# Side-chain swaps in a minibinder against a bacterial PilZ domain-containing protein

The starting design was a helical minibinder of 70 residues, modelled against a bacterial PilZ domain-containing protein. All structures and outcomes described here were computed, and none was measured.

Target sequence: MKTGDTGVEKRKYVRLDRSVMISYKKAGSSEGYDMTNTKDISKGGTFFFSNVSYPVGTELELLVNFPFRIGKERAKIICKVVNVIKKDKFYGIGVEFIKMDKTVLSELHLFIDNLKKKLGLE

Starting design: QEFLRNFKSYDELFEKMLSMDPEGKKLFKELKKKTKTKKERKKFYEKHPDKFEKLFEKHGDEFIKVLEEQ

Structure prediction before any mutation:
């Protein structure tokens, strides 16, 4: 929304338009997951909404129900907080994916690439 | 839409979204009845992700629009 940046940077971070529900918690924590939704998902990360903040660099465990995995368990992804936006009533949390199953990673990349093709971005 | 704009937290907005749908009202009543603490709420979410996802698919676009306007 903010800037008309280079097309190369935007294509690298093409995002799934459809918001999905996710579960999340601090990595390694014994507490249960909280539940929220994403604003967007790309090959390298996601942005989601939260009642709580995390310092940049915090590792989180996400459970993501990707639309391309119907009937399968939610994908477990380890990620790192790279951006926090404080709003009046909640936080926006940007994370970078750092670990996920190879099959999930391949499926995500294929899905995003196919979405780009469908939308005429590549 | 004006109803959704009057909220204090992400959780309250999500609960308002649920209350707009007959199936959501039932889920919200069950949530209130079974969960008195954040820990119990987290466990409820973990047991029933498909129920929340279904309602989110139905009403989530308006909900997300309200979130992004903040």
């Amino acid at each position: 929304m903010k800037t008309g940046d280079t097309g190369v940077e935007k294509r690298k971070y093409v995002r799934l338009d459809r918001s999905v529900m996710i579960s999340y918690k601090k990595a390694g924590s014994s507490e249960g997951y909280d539940m929220t939704n994403t604003k967007d998902i790309s090959k390298g990360g996601t942005f989601f909404f939260s009642n709580v903040s995390y310092p940049v660099g915090t590792e989180l465990e996400l459970l993501v129900n990707f639309p391309f995995r119907i009937g399968k368990e939610r994908a477990k992804i380890i990620c790192k907080v790279v951006n926090v936006i404080k709003k009046d009533k909640f936080y926006g949390i940007g994370v970078e994916f750092i670990k996920m199953d190879k099959t999930v990673l391949s499926e995500l990349h294929l899905f995003i690439d196919n979405l780009k093709k469908k939308l005429g971005l590549e | 839409q004006e109803f959704l704009r009057n909220f204090k937290s992400y959780d309250e907005l999500f609960e308002k979204m649920l209350s707009m749908d007959p199936e959501g009202k039932k889920l919200f009543k069950e949530l209130k009845k079974k969960t008195k603490t954040k820990k119990e709420r987290k466990k409820f979410y973990e047991k029933h992700p498909d129920k929340f996802e279904k309602l989110f698919e139905k009403h989530g676009d308006e909900f997300i629009k309200v979130l992004e306007e903040q």

The binder lay across the target's strands and neighbouring loops. Its first helix met target Met21, Thr36, Asn37, Phe49 and Asn51, and its third sat against the stretch from Glu31 to Met35. The fourth ran from target Arg74 past Met21 to Phe49 and Phe90.

Each design was built from the best one so far, called the reference, and compared with it. Swapped residues always belong to the binder.

## Asp11Thr, Lys42Arg and Phe56Met

Asp11 hydrogen-bonded to target Asn51, Lys42 formed a salt bridge with target Glu31, and Phe56 lay against target Ser19, Met21 and Asn37. Predicted binding was essentially unchanged. Thr11 kept the hydrogen bond, Arg42 paired with target Asp34 instead, and Met56 retained Met21 and Asn37, so the swaps appeared to trade like for like.

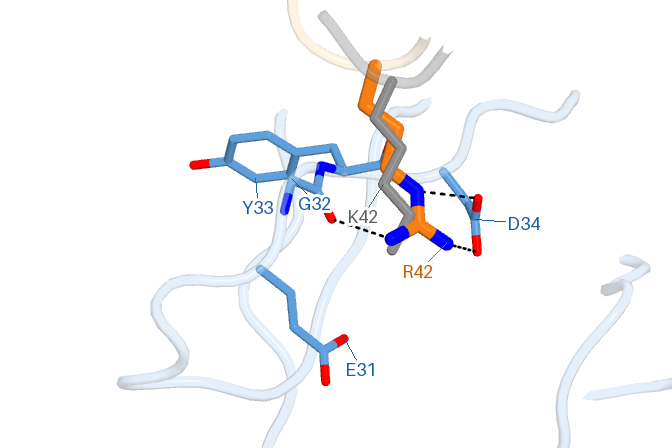
Lys42Arg beside target Glu31, Gly32, Tyr33 and Asp34, with the old side chain gray, the new one orange and target residues blue. Each close-up shows one of several predicted models, with close polar atoms joined by dashes; a bond that most other predictions lack is treated as absent in the text.

## Phe7Leu, Phe52Leu and Phe63Tyr

Phe7 rested on target Lys89 and Phe90, Phe52 touched target Met35, and Phe63 grazed target Asn37. This design underperformed badly in silico. It could not be placed reliably on the target, leaving no contacts to show which swap mattered.

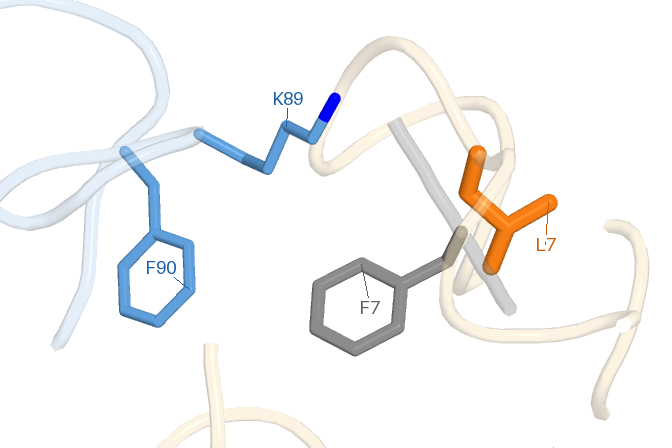
Phe7Leu with target Lys89 and Phe90.

## Phe7Ala

Besides its ring contacts, Phe7 made a backbone hydrogen bond to target Lys89. The predicted effect of the swap was neutral. Ala7 kept that bond and binder Tyr10 picked up target Phe90, suggesting that the ring was dispensable.

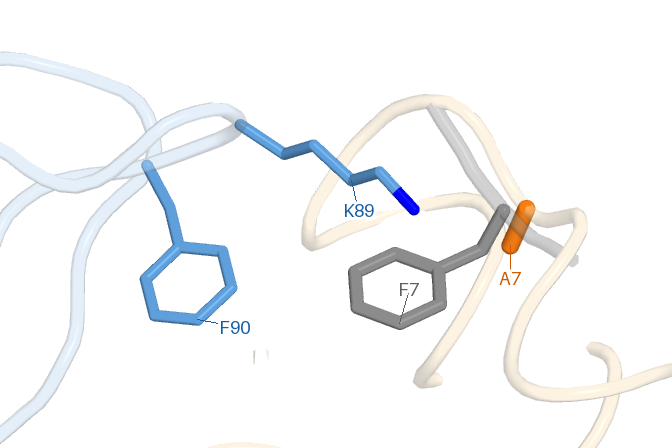
Phe7Ala near target Lys89 and Phe90.

## Glu53Asp

Glu53 touched target Met21 and hydrogen-bonded to target Asn65. The shorter acid performed about as well in silico. Asp53 preserved both interactions and added a salt bridge to target Arg74, without evident benefit.

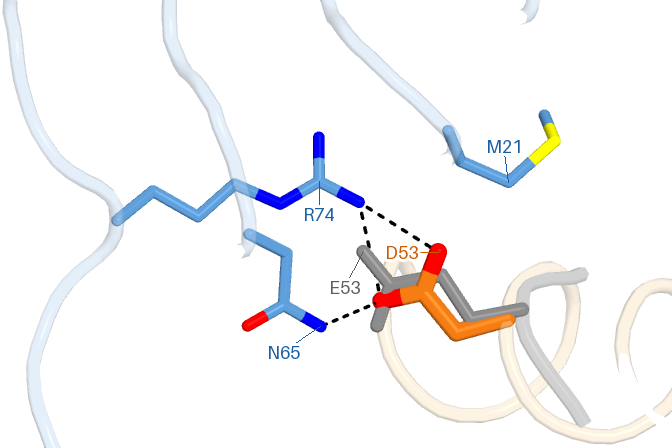
Glu53Asp among target Met21, Asn65 and Arg74.

## Tyr10Pro and Phe52Tyr

Tyr10 lay on target Thr36 and Phe49 and hydrogen-bonded to Thr36, Asn37 and Asn51, while Phe52 contacted target Met35. Predicted binding stayed level. Pro10 touched target Asn51 and Phe90, and Tyr52 only brushed Met21 and Met35. Binder Phe56 gained contacts along target Met35 to Asn37, possibly offsetting the lost Tyr10 bonds.

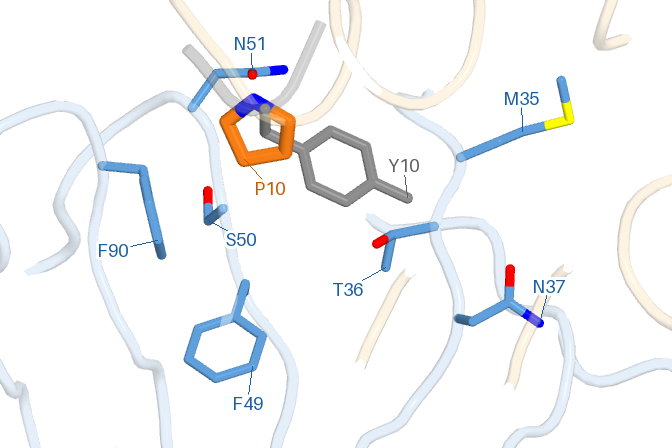
Tyr10Pro with target Met35 to Asn37, Phe49 to Asn51 and Phe90.

## Lys42Glu and Phe52Leu

Lys42 lay along target Glu31 to Asp34, and Phe52 sat on target Met35. Together the swaps were predicted to destabilize the complex. Glu42 paired with target Arg74, Leu52 moved to target Met21, and binder Glu53 lost its bond to Asn65. Either reversing a charge beside an acidic stretch or removing the ring could have been responsible.

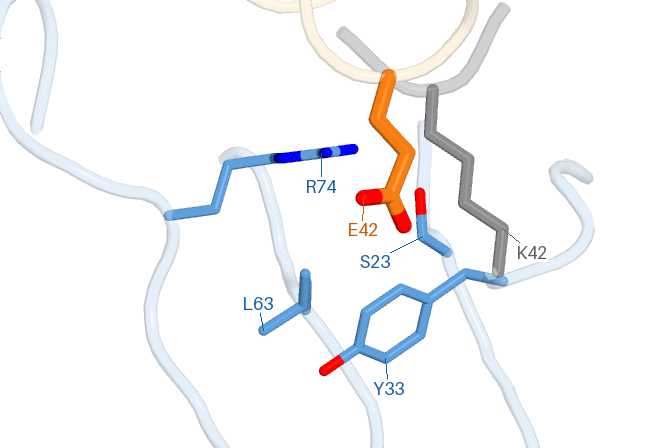
Lys42Glu with target Ser23, Tyr33, Leu63 and Arg74, the old binder laid onto the new pose.

## Glu68His

Glu68, near the end of the fourth helix, leaned on target Lys39. The predicted effect was strongly negative, and no dependable binding pose emerged. An acid probably suited the neighbouring lysine better than a largely uncharged ring did.

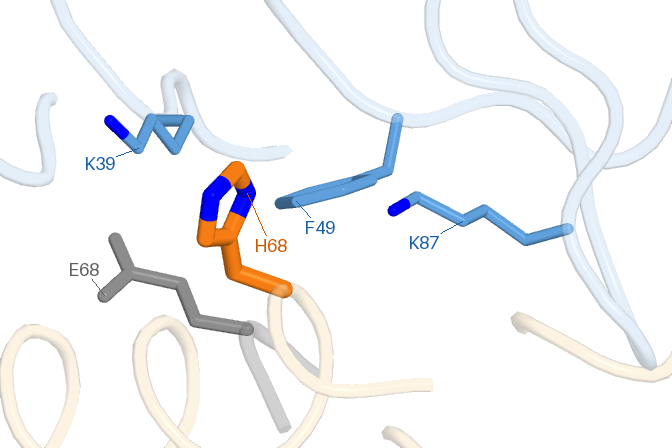
Glu68His near target Lys39, Phe49 and Lys87.

## Phe56Met and Ile64Val

Phe56 covered target Ser19, Met21 and Asn37, and Ile64 touched Ser19. Predicted binding was stronger, and this design became the reference. Met56 kept the same partners, Val64 settled against target Lys39 and Phe49, and binder Glu53 and Glu68 gained hydrogen bonds to target Met21 and Lys87. Slimmer side chains may have let the helix seat better, although neither swap was tested alone.

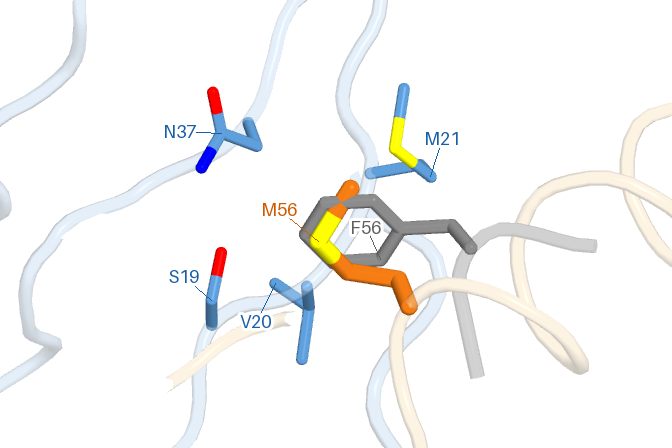
Phe56Met against target Ser19, Val20, Met21 and Asn37.

## Tyr10Ser and Leu67Phe

Tyr10 and Leu67 both contacted target Phe49 and Phe90, and Tyr10 also bonded to Thr36, Asn37 and Asn51. Predicted binding was far weaker, with no trustworthy pose. Shrinking one side chain while enlarging the other plausibly spoiled the fit on their shared aromatic patch.

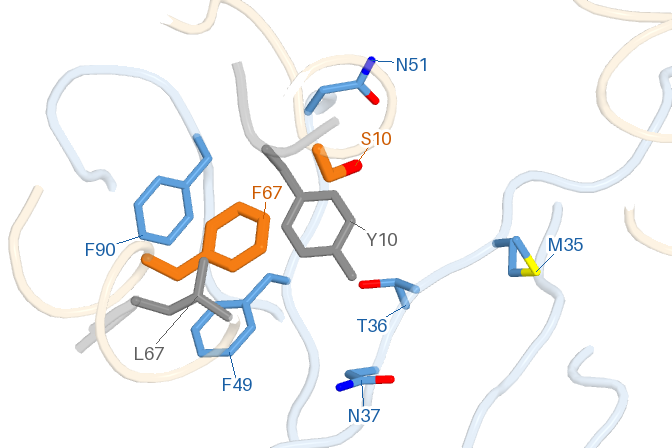
Tyr10Ser and Leu67Phe with target Met35 to Asn37, Phe49, Asn51 and Phe90.

## Phe7Pro, Lys42Arg and Asp61Pro

Phe7 touched target Lys89 and Phe90, Lys42 paired with target Asp34, and Asp61 skimmed target Asp17 to Ser19. The design outperformed the reference in silico and replaced it. Pro7 rested on target Asp88 and Lys89, Arg42 bonded to the backbone of target Tyr33, and Pro61 made no lasting contact. Binder Leu13 reached Phe90, and binder Lys38 took over the Asp34 salt bridge. These rearrangements may have helped, but no single swap could be credited.

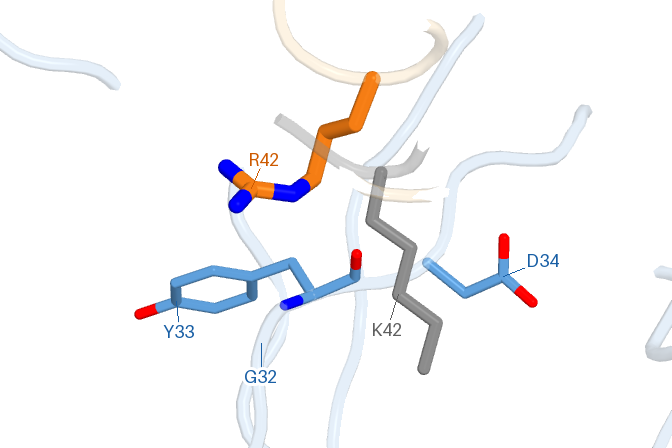
Lys42Arg alongside target Gly32, Tyr33 and Asp34.

## Leu67Met

Leu67 nestled against target Phe49 and Phe90. Methionine there was predicted to destabilize the complex severely. It touched both rings, but binder Pro7 and Tyr10 lost their contacts with the target loop from Asp88 to Phe90. Leucine's branched shape therefore seemed to matter beyond its hydrophobicity.

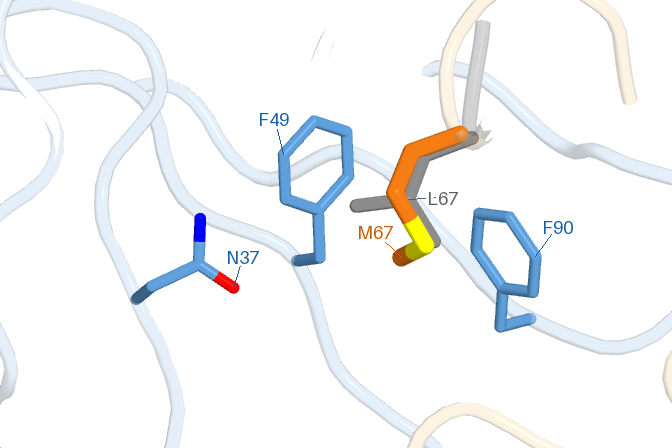
Leu67Met beside target Asn37, Phe49 and Phe90.

## Phe52Tyr

In the reference, Phe52 made only glancing contact with target Met21. Adding the hydroxyl had a positive predicted effect, and the swap was carried forward. Tyr52 packed against Met21, and binder Glu46 gained target Ser23 and Tyr33, although Arg42 and Lys38 lost their links to Tyr33 and Asp34. Closer packing around Met21 was a likely contributor.

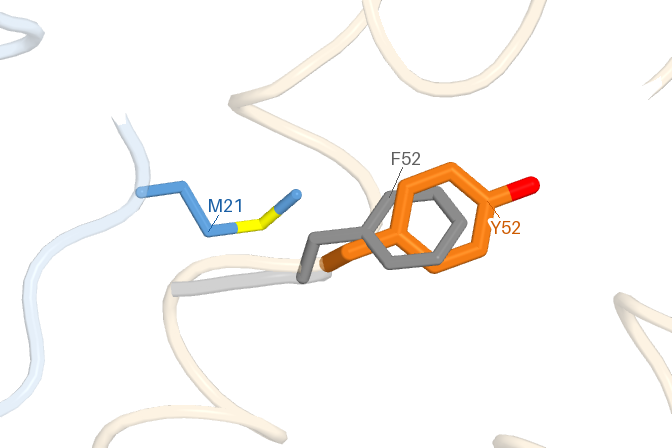
Phe52Tyr next to target Met21.

## Asp11Thr and Lys32Met

Asp11 lay just within reach of target Asn51, and Lys32, in the second helix, had no persistent target contact. Predicted binding was much weaker. Thr11 bonded to Asn51 and Met32 stayed off the interface, while binder Glu46 lost target Ser23 and Tyr33. The swapped residues' own contacts did not explain the drop.

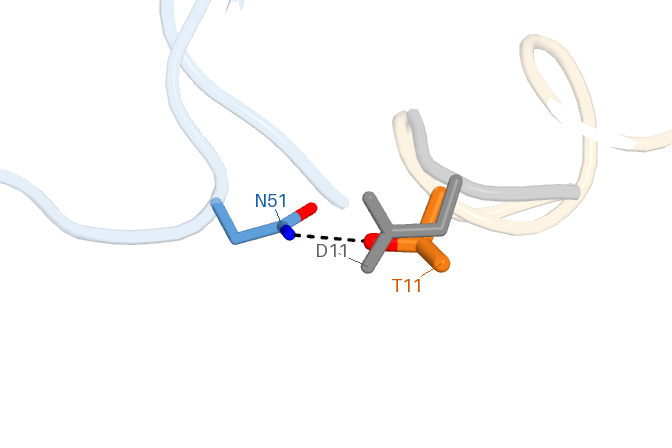
Asp11Thr with target Asn51.

## Lys8Tyr and Leu67Glu

Lys8 lightly touched target Lys89 and Phe90, while Leu67 sat on Phe49 and Phe90. The pair underperformed by a wide margin in silico and yielded no reliable pose. A charge pressed against aromatic rings was the likelier cause, though Tyr8 could not be excluded.

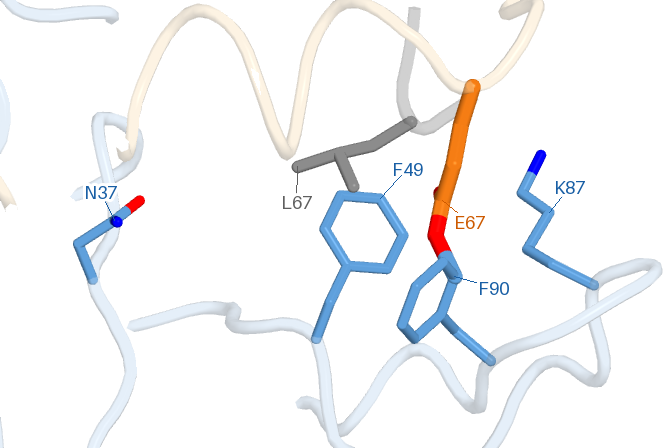
Leu67Glu near target Asn37, Phe49, Lys87 and Phe90.

## Tyr10Pro and Asp11Thr

Tyr10 lay across target Thr36, Asn37 and Phe49 and hydrogen-bonded to Asn37, while Asp11 grazed target Asn51. The predicted effect was sharply negative. The binder shifted, with Pro10 touching target Thr36, Ser50, Asn51 and Phe90, and Thr11 bonding to the Met35 backbone. Proline could not supply tyrosine's hydrogen bonds, a loss that the starting design had tolerated but this reference perhaps could not.

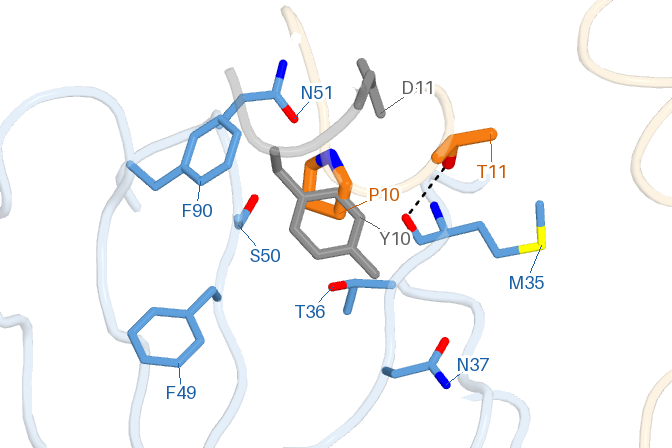
Tyr10Pro and Asp11Thr with target Met35 to Asn37, Phe49 to Asn51 and Phe90.

## Tyr10Pro, Asp11Thr and Tyr45Lys

The same two swaps were joined by one at Tyr45, which rested on target Met35. Predicted binding was again far weaker than for the reference, and the pose was uncertain. Lysine may have covered Met35 poorly, but the other two swaps had already caused a large drop without it.

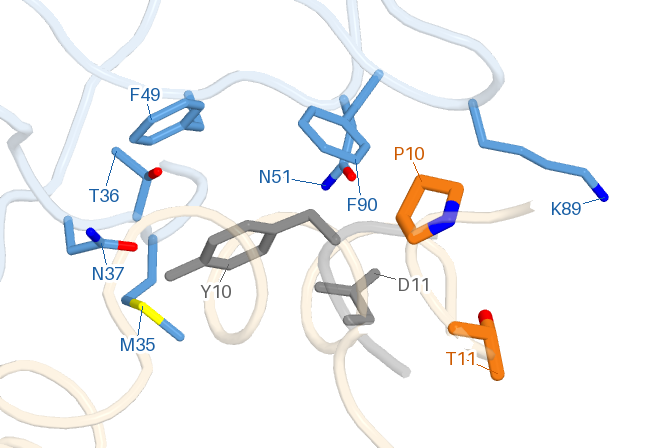
Tyr10Pro and Asp11Thr, laid onto the earlier design's pose, with target Met35 to Asn37, Phe49, Asn51, Lys89 and Phe90.

## Tyr10Pro and His48Asn

Tyr10 was bonded to target Asn37, whereas His48 lay in a loop without regular target contact. These swaps were predicted to destabilize the complex greatly. Pro10 touched target Phe49 to Asn51 and Phe90, Asn48 remained off the interface, and binder Pro7 and Leu13 lost their contacts. This again pointed toward Tyr10, without isolating it.

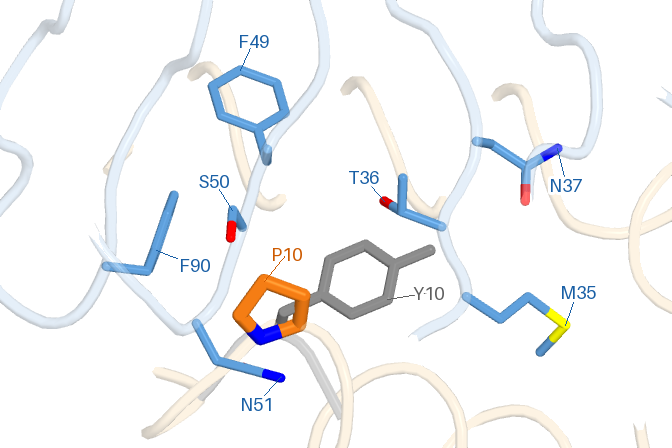
Tyr10Pro among target Met35 to Asn37, Phe49 to Asn51 and Phe90.

## Lys29Asp and Lys33Ala

Neither lysine, both in the second helix, touched the target consistently. The design underperformed markedly in silico. The new residues also stayed clear, yet binder Glu46 lost target Ser23 and Tyr10 packed less against Asn37. An indirect effect on the binder's fold or charge was possible, but the contacts did not establish a cause.

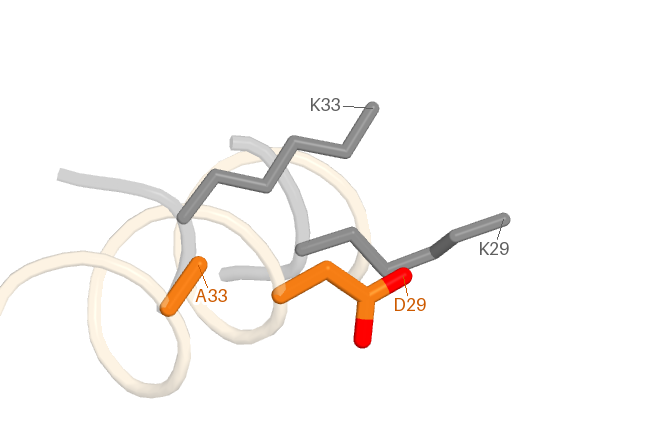
Lys29Asp and Lys33Ala, with no target residue close enough to be drawn.

## The final design and what the predictions favored

The best design carried Phe7Pro, Lys42Arg, Phe52Tyr, Phe56Met, Asp61Pro and Ile64Val. Its predicted binding was far stronger than that of the starting design, and its interface was modelled with confidence.

Final design: QEFLRNPKSYDELFEKMLSMDPEGKKLFKELKKKTKTKKERRKFYEKHPDKYEKLMEKHGPEFVKVLEEQ

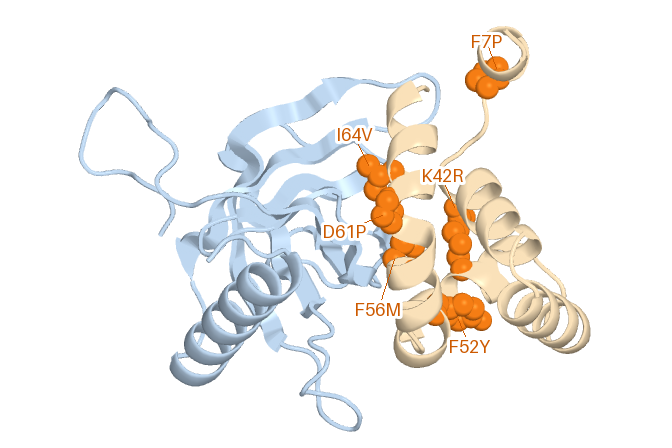
The whole final complex, with the target pale blue, the binder pale orange and side chains that differ from the start as orange spheres.

The predictions favored close hydrophobic packing on two target patches. On Phe49 and Phe90, binder position 67 did best as leucine, supported by Leu13 and Val64, while Tyr10 combined a ring against Phe49 with hydrogen bonds to Asn37. Target Met21 and Met35 were covered by binder Phe14, Tyr45, Tyr52 and Met56, with tyrosine preferred to phenylalanine at 52.

Binder acids met the surrounding basic residues: Glu68 paired with target Lys39, Glu57 with Arg18 and Lys118, and Glu46 with Arg74. Position 7 needed no ring, and position 53 accepted either acid in the starting design.

The clearest swaps to avoid were Leu67Met and Glu68His, each strongly unfavorable by itself in the predictions. Combined swaps also argued against a ring or charge at 67, leucine at 52, replacing Tyr10 in the improved designs, and removing second-helix lysines, even though these lay away from the target.